A phenylalanine, set among leucine, isoleucine and alanine side chains on a short helix, marked the site on V-type ATP synthase subunit F considered here. A stretch of strand ran nearby. A nanobody was modified against this target, with each variant built on the best design so far, termed the template, and compared with it. Nothing was tested at the bench, and all structures and effects on binding were computational predictions.

Target sequence: MDELVLFSNKSEAILFKAIGFLVHVVKDEEEITEILKELPKEVKVIAYDTFFTSFFTEYTKNQKQLYPLYLPLPFNTEDEGKAISEMKESIRKSIGIDLL

Starting nanobody sequence: QVQLQESGGGLVQAGGSLRLSCAASERISGSYIVGWFRQGPGKEREFAAAINWGDGSTYYADSVKGRFTISRDNDKNTVYLQMNSLKPDDTAVYYCAAGLYFANINYGGGKVELYWGQGTQVTVSS

A model of the two together, with the target as the first chain:
């Protein structure tokens, strides 16, 4: 089911295929544009690496449709020190991602 | 902060088997995806396999499907990669990786945290 899409410039984002994301590891905004043109209608969530924030802010500024929902995801791979159990309780607002 | 330690690498003849282990320093919960990447000589790092800790579902690169099996042991806080029918092209440093993700719409989305191990060498001789 192709309801969840992820765009990132980092190859490690592929790990997210294991939880049902259709993952696009892309190098630039031109690739994103081409993929968005052919996006399946079933897509409900587009998560994107905040590396691409400028693109998605511009792309979505005139959007009037309820779906897909655009979800910025910061990828912080350098200083990973956050206590996971402490944050789990504060993260229950995500649509569709809360399946986990 | 999660620390990952791989073990089980080594030298093996083509057609042989190895099992890699990846032990985490903290409890892994259902919010984690754990997997393996590999980097062969002169090549870029590439994905091999991943497992969703929460429901146990798995994903494999086409190059390893049917030969590699990823699994987990909740009690030991460990992920395994069983590698069968090894080929010289499987020669690489194998890295364990873990991803935690969460989303919070009230604060502008979410966050992904990624953790890497130090790698373990697998060498497959012809």

Residues were numbered sequentially along each chain, not by an antibody convention.

## Variant 1: G99L

The CDR3 substitution G99L increased predicted affinity. The starting nanobody could not be placed reliably on the target, whereas the variant adopted a defined pose, with the leucine resting against target helix residues L15 and F16. A nonpolar side chain probably supplied an anchor that glycine could not. This variant became the template.

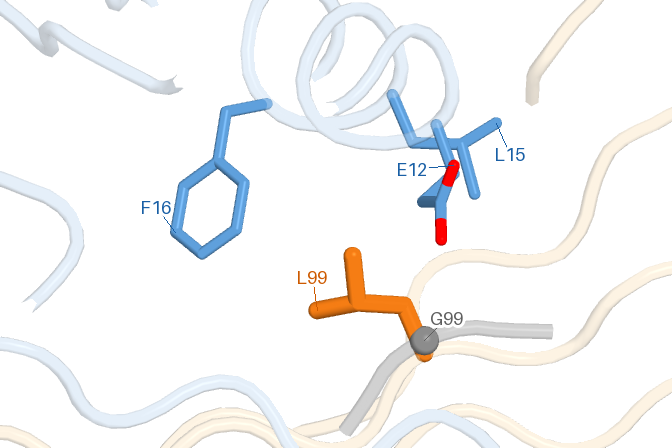
G99L near target E12, L15 and F16, with the old residue in gray, the new side chain in orange and target residues in blue. The close-ups each come from a single predicted structure, whose polar contacts are dashed; the text goes by what most predictions agree on, which may be fewer bonds.

## Variant 2: G108N

G108N, in CDR3, was predicted to be tolerated, without benefit. The glycine only grazed target L71 and P72, and asparagine did little more, also brushing Y70. A backbone hydrogen bond between binder G110 and target P72 disappeared at no evident net cost. The template was retained.

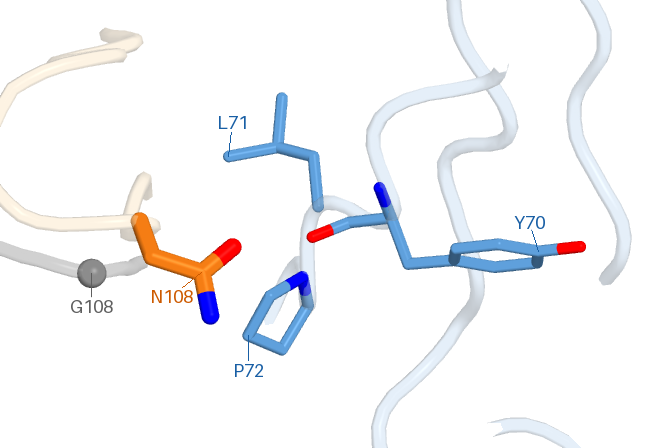
G108N beside target Y70, L71 and P72.

## Variant 3: I33F

The calculation strongly disfavored I33F in CDR1. Isoleucine had nestled against target L15 and I19, but with phenylalanine no reliable pose was found. The larger, rigid ring may not have fitted between the nanobody and the helix. The substitution was discarded.

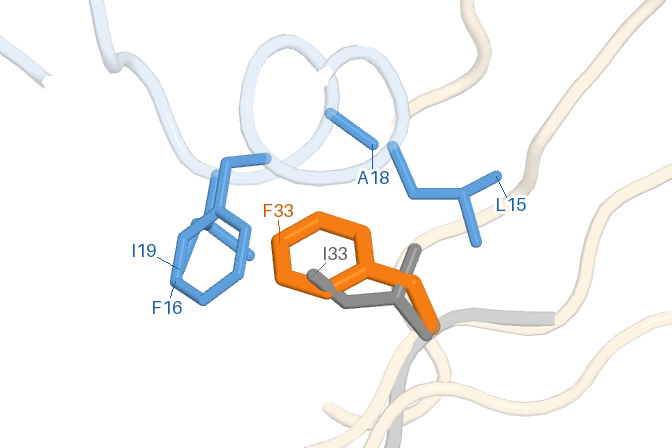
The I33F variant laid onto the earlier design's pose, with target L15, F16, A18 and I19.

## Variant 4: L99M

L99M, in CDR3, was predicted to strengthen binding. Methionine engaged the same target residues as leucine, L15 and F16, while the pose shifted. The contacts alone did not explain the gain, although a flexible, unbranched chain may have conformed better to the helix. M99 was carried forward.

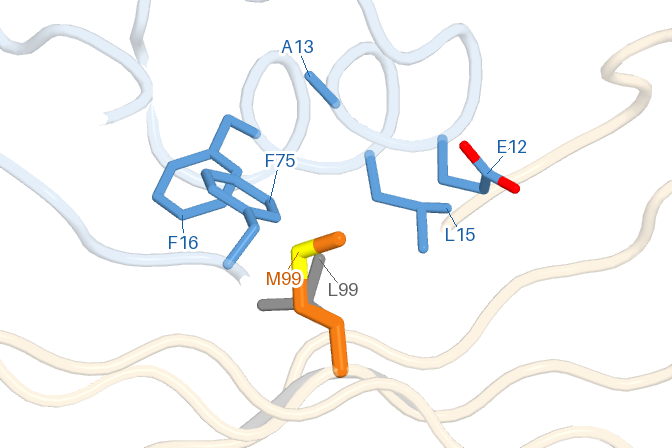
L99M with target E12, A13, L15, F16 and F75, the previous binder superimposed on the new pose.

## Variant 5: E113D/L114V

Predicted affinity increased with the CDR3 pair E113D/L114V. Binder E113 had lacked a stable partner, and D113 lightly touched target N76. In a shifted pose, V114 kept the leucine's contact with target E12, added T77, and formed backbone hydrogen bonds with N76 and E78. Binder Y115 also came to lie against target E78. The shorter side chains may have let the loop pair more fully with the target strand, but their contributions could not be separated. Both entered the template.

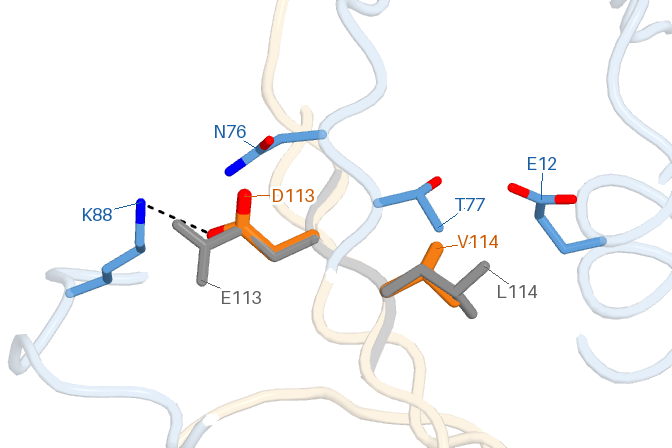
E113D/L114V with target E12, N76, T77 and K88, the previous binder laid onto the new pose.

## Variant 6: F102D

F102D, in CDR3, was predicted to weaken binding. Phenylalanine had lain against target S90 and I91, whereas aspartate found no lasting partner, plausibly because a charge was a poor replacement for nonpolar surface. As the pose moved, binder N52 and I105 parted from target I19 and L69, respectively, and binder G110 lost its hydrogen bond to target P72. New contacts from binder F37 to target S11 and binder K111 to target P74 evidently did not compensate. F102 was kept.

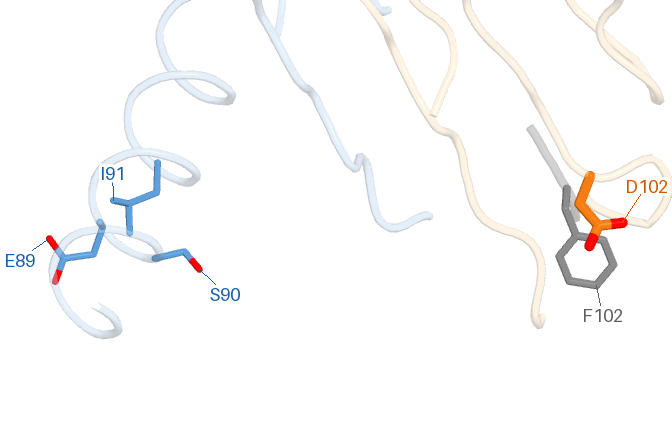
F102D near target E89, S90 and I91.

## Variant 7: G109K

Predicted affinity was essentially unchanged by G109K in CDR3. Glycine had skimmed target L71, P72 and L73, and lysine reached only L71, again faintly. The hydrogen bond from binder G110 to target P72 was lost, as with G108N, suggesting that it contributed little. The lysine was not adopted.

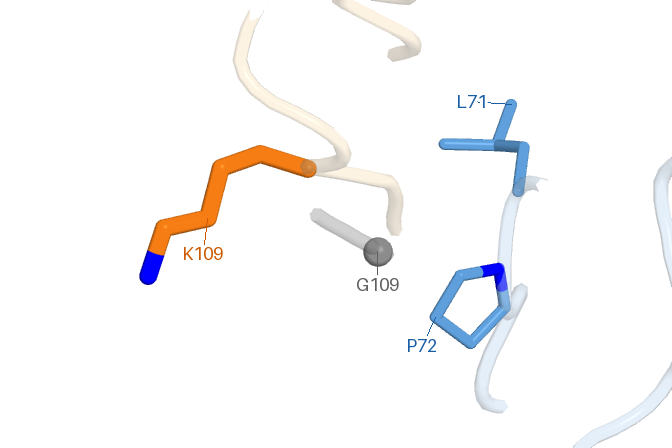
G109K beside target L71 and P72.

## Variant 8: A103I

A103I, in CDR3, was predicted to stabilize the complex. Alanine had contacted the target's L99, whereas isoleucine reached target F16, F21 and L73, a hydrophobic cluster spanning helix, loop and strand. Covering this cluster apparently outweighed the loss of contact between binder I105 and target L69, and of the bond between binder G110 and target P72. The variant became the template.

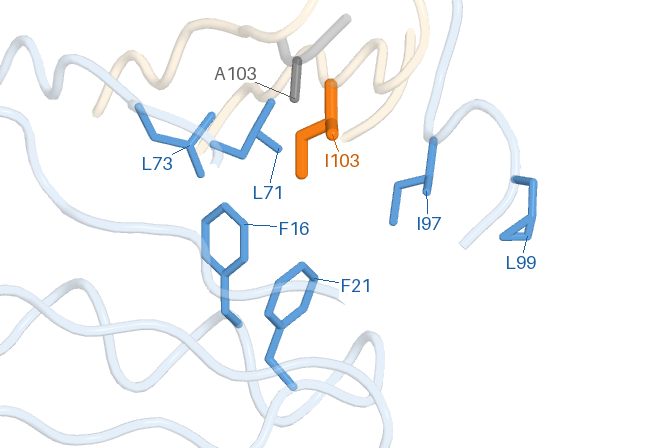
A103I among target F16, F21, L71, L73, I97 and L99.

## Variant 9: G35E

The CDR1 substitution G35E was predicted to be severely damaging. Glycine had sat just within reach of target L15, and the glutamate variant had no dependable pose. A charged side chain next to this leucine would probably have been both crowded and poorly hydrated. The template was unchanged.

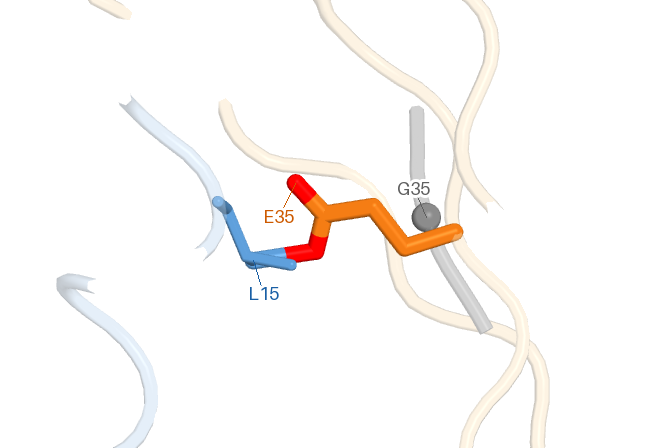
G35E next to target L15.

## Variant 10: V112P

Predicted affinity decreased sharply with V112P in CDR3. Valine had packed against target F16, L73 and F75 while its backbone hydrogen-bonded to P74 and N76. Proline preserved the nonpolar contacts but neither bond, consistent with its missing amide hydrogen and constrained backbone. The pose shifted, and although binder I33 gained target A18, binder F47 and N52 lost target L15 and I19, respectively. The hydrogen bond from binder Y59 to target K17 also broke. V112 was retained.

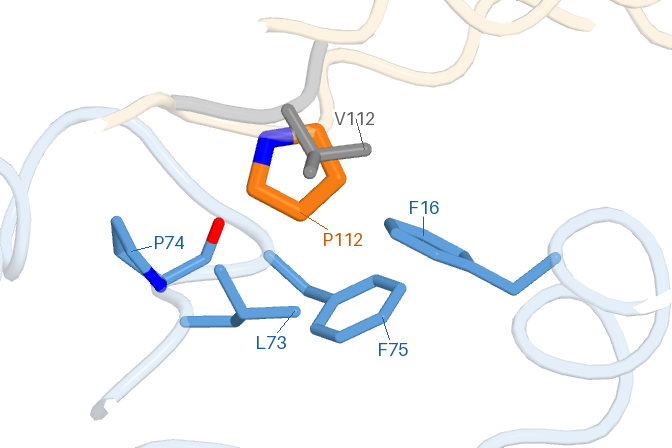
V112P with target F16, L73, P74 and F75, the previous binder overlaid on the new pose.

## Variant 11: G35D

G35D, in CDR1, was heavily disfavored by the calculation and was dropped. In place of glycine's slight contact with target L15, there was again no credible pose. Shortening the acidic side chain thus offered no rescue, although charge and bulk could not be distinguished as causes.

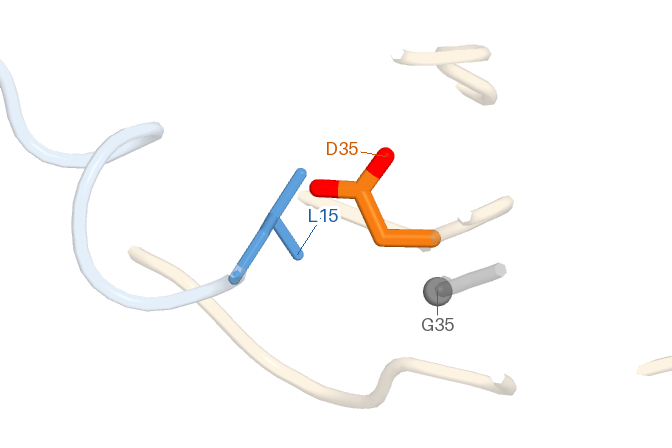
G35D next to target L15.

## Variant 12: F102I

The CDR3 substitution F102I was predicted to be neutral. In this template, phenylalanine made only glancing contact with target L73, and isoleucine did the same despite a shift in pose. Together with F102D, tested on an earlier template, this suggested that nonpolar character mattered more than the ring. The template kept F102.

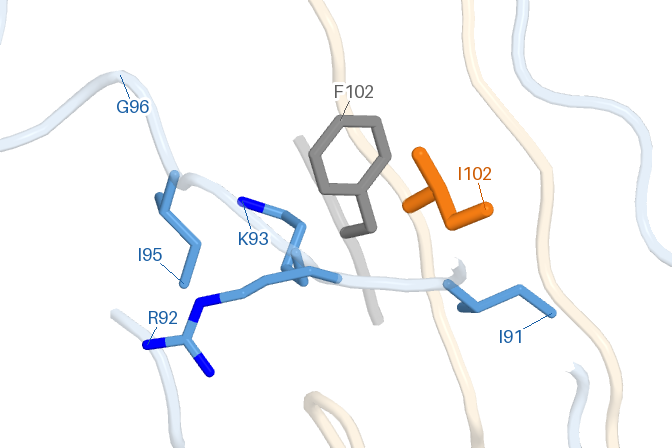
F102I with target I91, R92, K93, I95 and G96.

## Variant 13: I103R/V114L

Together, the CDR3 substitutions I103R/V114L were predicted to weaken binding greatly. Arginine gave up the isoleucine's contacts with target F16, F21 and L73 and formed no stable replacements. L114 preserved the valine's contacts and backbone bonds and added target F75. In the altered pose, binder I33 gained target A18, but binder Y59, M99 and Y101 lost interactions with target K17, E12 and I19, respectively. Vacating the hydrophobic cluster was a plausible cause, though neither substitution was tested alone. Neither was kept.

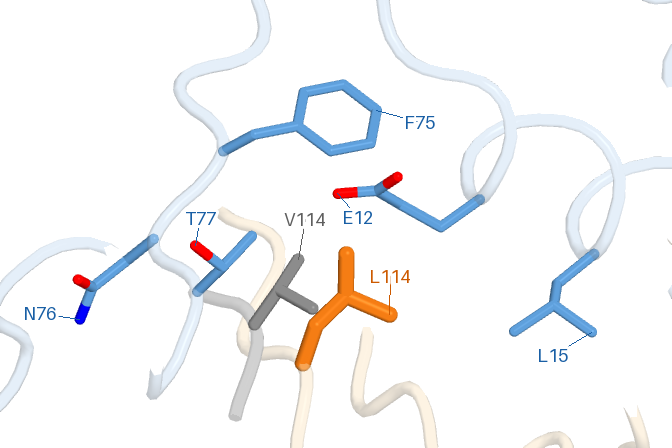
V114L with target E12, L15, F75, N76 and T77.

## Variant 14: I103L

I103L, in CDR3, left predicted affinity about the same. Leucine covered target F16, F21 and L73 as isoleucine had, suggesting that the cluster accepted an aliphatic side chain of this size with either branching pattern. I103 remained in the template.

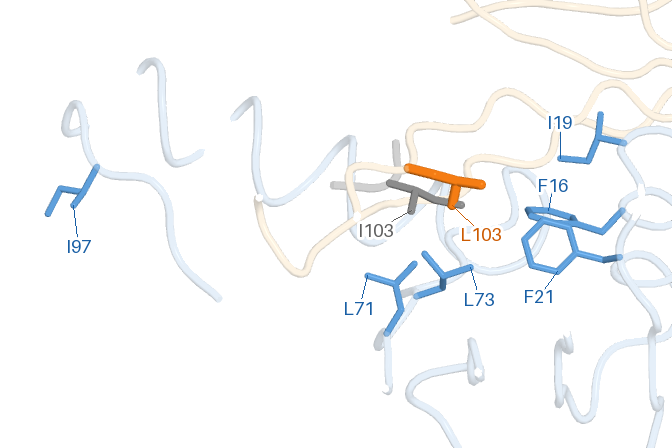
I103L among target F16, I19, F21, L71, L73 and I97.

## Variant 15: V112N

V112N, in CDR3, was predicted to destabilize the complex markedly. Asparagine kept the backbone bonds to target P74 and N76 and added a hydrogen bond to the P74 backbone. It still met target F16 and F75 but no longer L73, and binder F37, F47 and M99 lost target I14, L15 and E12, respectively. The extra bond probably could not repay the cost of placing an amide among nonpolar residues. The variant was set aside.

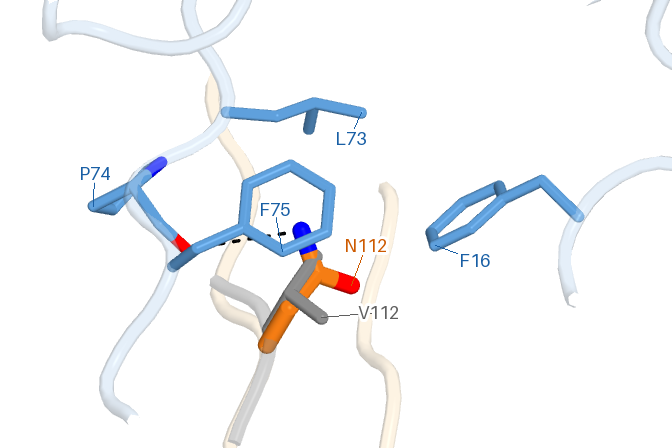
V112N against target F16, L73, P74 and F75.

## Variant 16: V112M

A large decrease in predicted affinity followed V112M in CDR3. Methionine retained the packing against target F16, L73 and F75 and both backbone bonds. Elsewhere, binder I33 gained target F16 and binder M99 lost target E12. These small differences did not account for the result, though the compact, β-branched valine may have suited strand pairing better. The template stayed as it was.

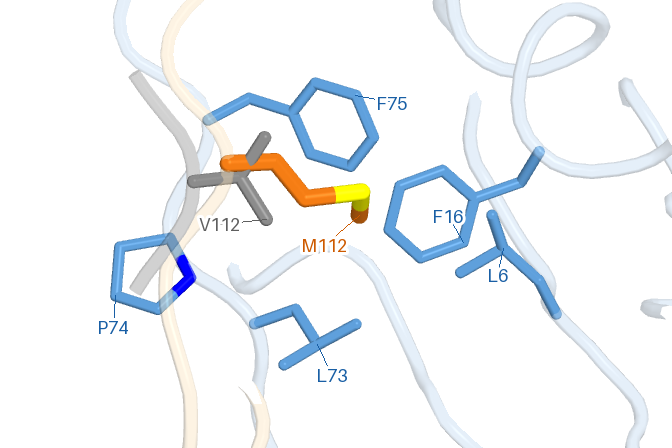
V112M with target L6, F16, L73, P74 and F75.

## Variant 17: G110A

The calculation disfavored G110A in CDR3. Glycine had lightly brushed target P72, L73 and P74. Alanine made firmer contact with target L71 and L73, but binder N52 separated from target I19. The methyl group may have restricted the loop or nudged the nanobody on the helix. Glycine was retained.

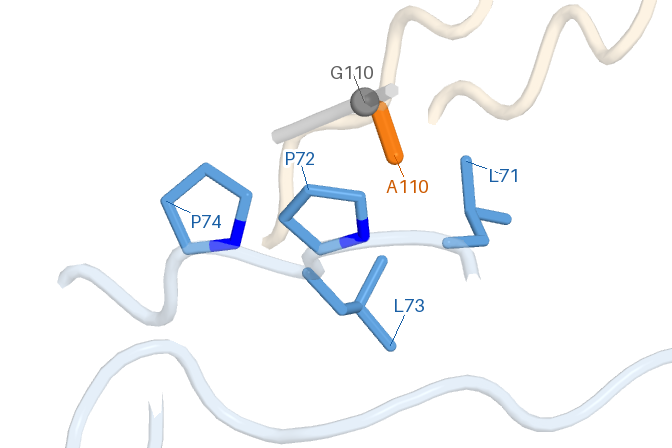
G110A beside target L71, P72, L73 and P74.

## Variant 18: I28L

I28L, in CDR1, was predicted to be advantageous. Neither side chain made sustained contact with the target, although binder Y59 newly settled against target A18. Direct contacts therefore offered no explanation, and the effect may have been relayed through loop conformation. L28 was incorporated into the template.

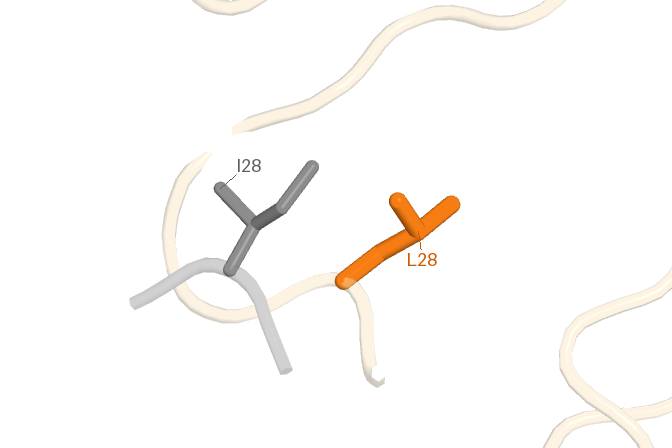
I28L, with no target residue near enough to be drawn.

## Variant 19: I33F

Introduced into the updated template, the CDR1 substitution I33F was again predicted to be highly damaging. This time a pose was obtained, in which phenylalanine contacted target A18 and I19 instead of L15 and I19, and binder Y59 no longer packed against target K17. The ring seemed unable to occupy the isoleucine's place beside target L15. The substitution was not kept.

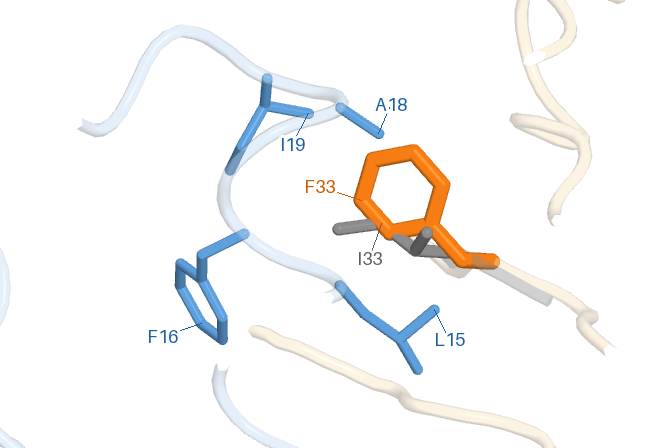
I33F with target L15, F16, A18 and I19.

## Final design and interface preferences

The best design overall was variant 18, which carried I28L/G99M/A103I/E113D/L114V. The calculation favored it by a wide margin over the starting nanobody, and its interface was modelled with confidence.

Final nanobody sequence: QVQLQESGGGLVQAGGSLRLSCAASERLSGSYIVGWFRQGPGKEREFAAAINWGDGSTYYADSVKGRFTISRDNDKNTVYLQMNSLKPDDTAVYYCAAMLYFININYGGGKVDVYWGQGTQVTVSS

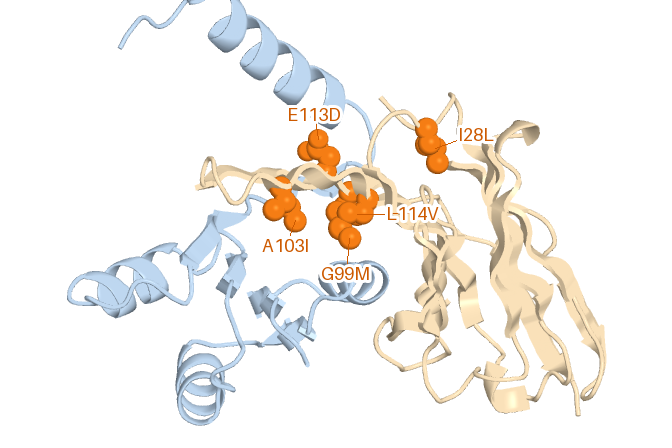
The final complex, with the target in pale blue, the binder in pale orange and side chains that differ from the start as orange spheres.

The predictions favored a binder that covered the target helix with nonpolar side chains. Binder I33 lay against target L15 and I19, binder M99 against L15 and F16, and binder Y101 against F16 and I19. The binder's framework residues F37 and F47 covered target I14 and L15, and its W116 met target E12. From CDR2, N52 contacted target I19 and Y59 hydrogen-bonded to target K17. Of these binder positions only 33 and 99 were varied: isoleucine was preferred to phenylalanine at 33, and methionine to leucine or glycine at 99. At binder position 103, either isoleucine or leucine suited the cluster of target F16, F21 and L73.

The predictions also favored backbone pairing between CDR3 and the target strand, with binder V112 bonded to target P74 and N76, and binder V114 to target N76 and E78. Alongside them, binder D113 hydrogen-bonded to target N76 and binder Y115 rested on target E78. Valine was far preferred at 112, whereas D113 and V114 were supported only as a pair.

The changes to avoid, according to the calculation, were an acidic residue in place of binder G35 or F102, phenylalanine at 33, alanine at 110, the I103R/V114L combination, and proline, asparagine or methionine at 112. Binder positions 108 and 109 accepted the polar residues tried, without gain. Overall, predicted affinity appeared to depend less on adding contacts than on nonpolar side chains of fitting size around target L15 and F16, together with intact strand pairing.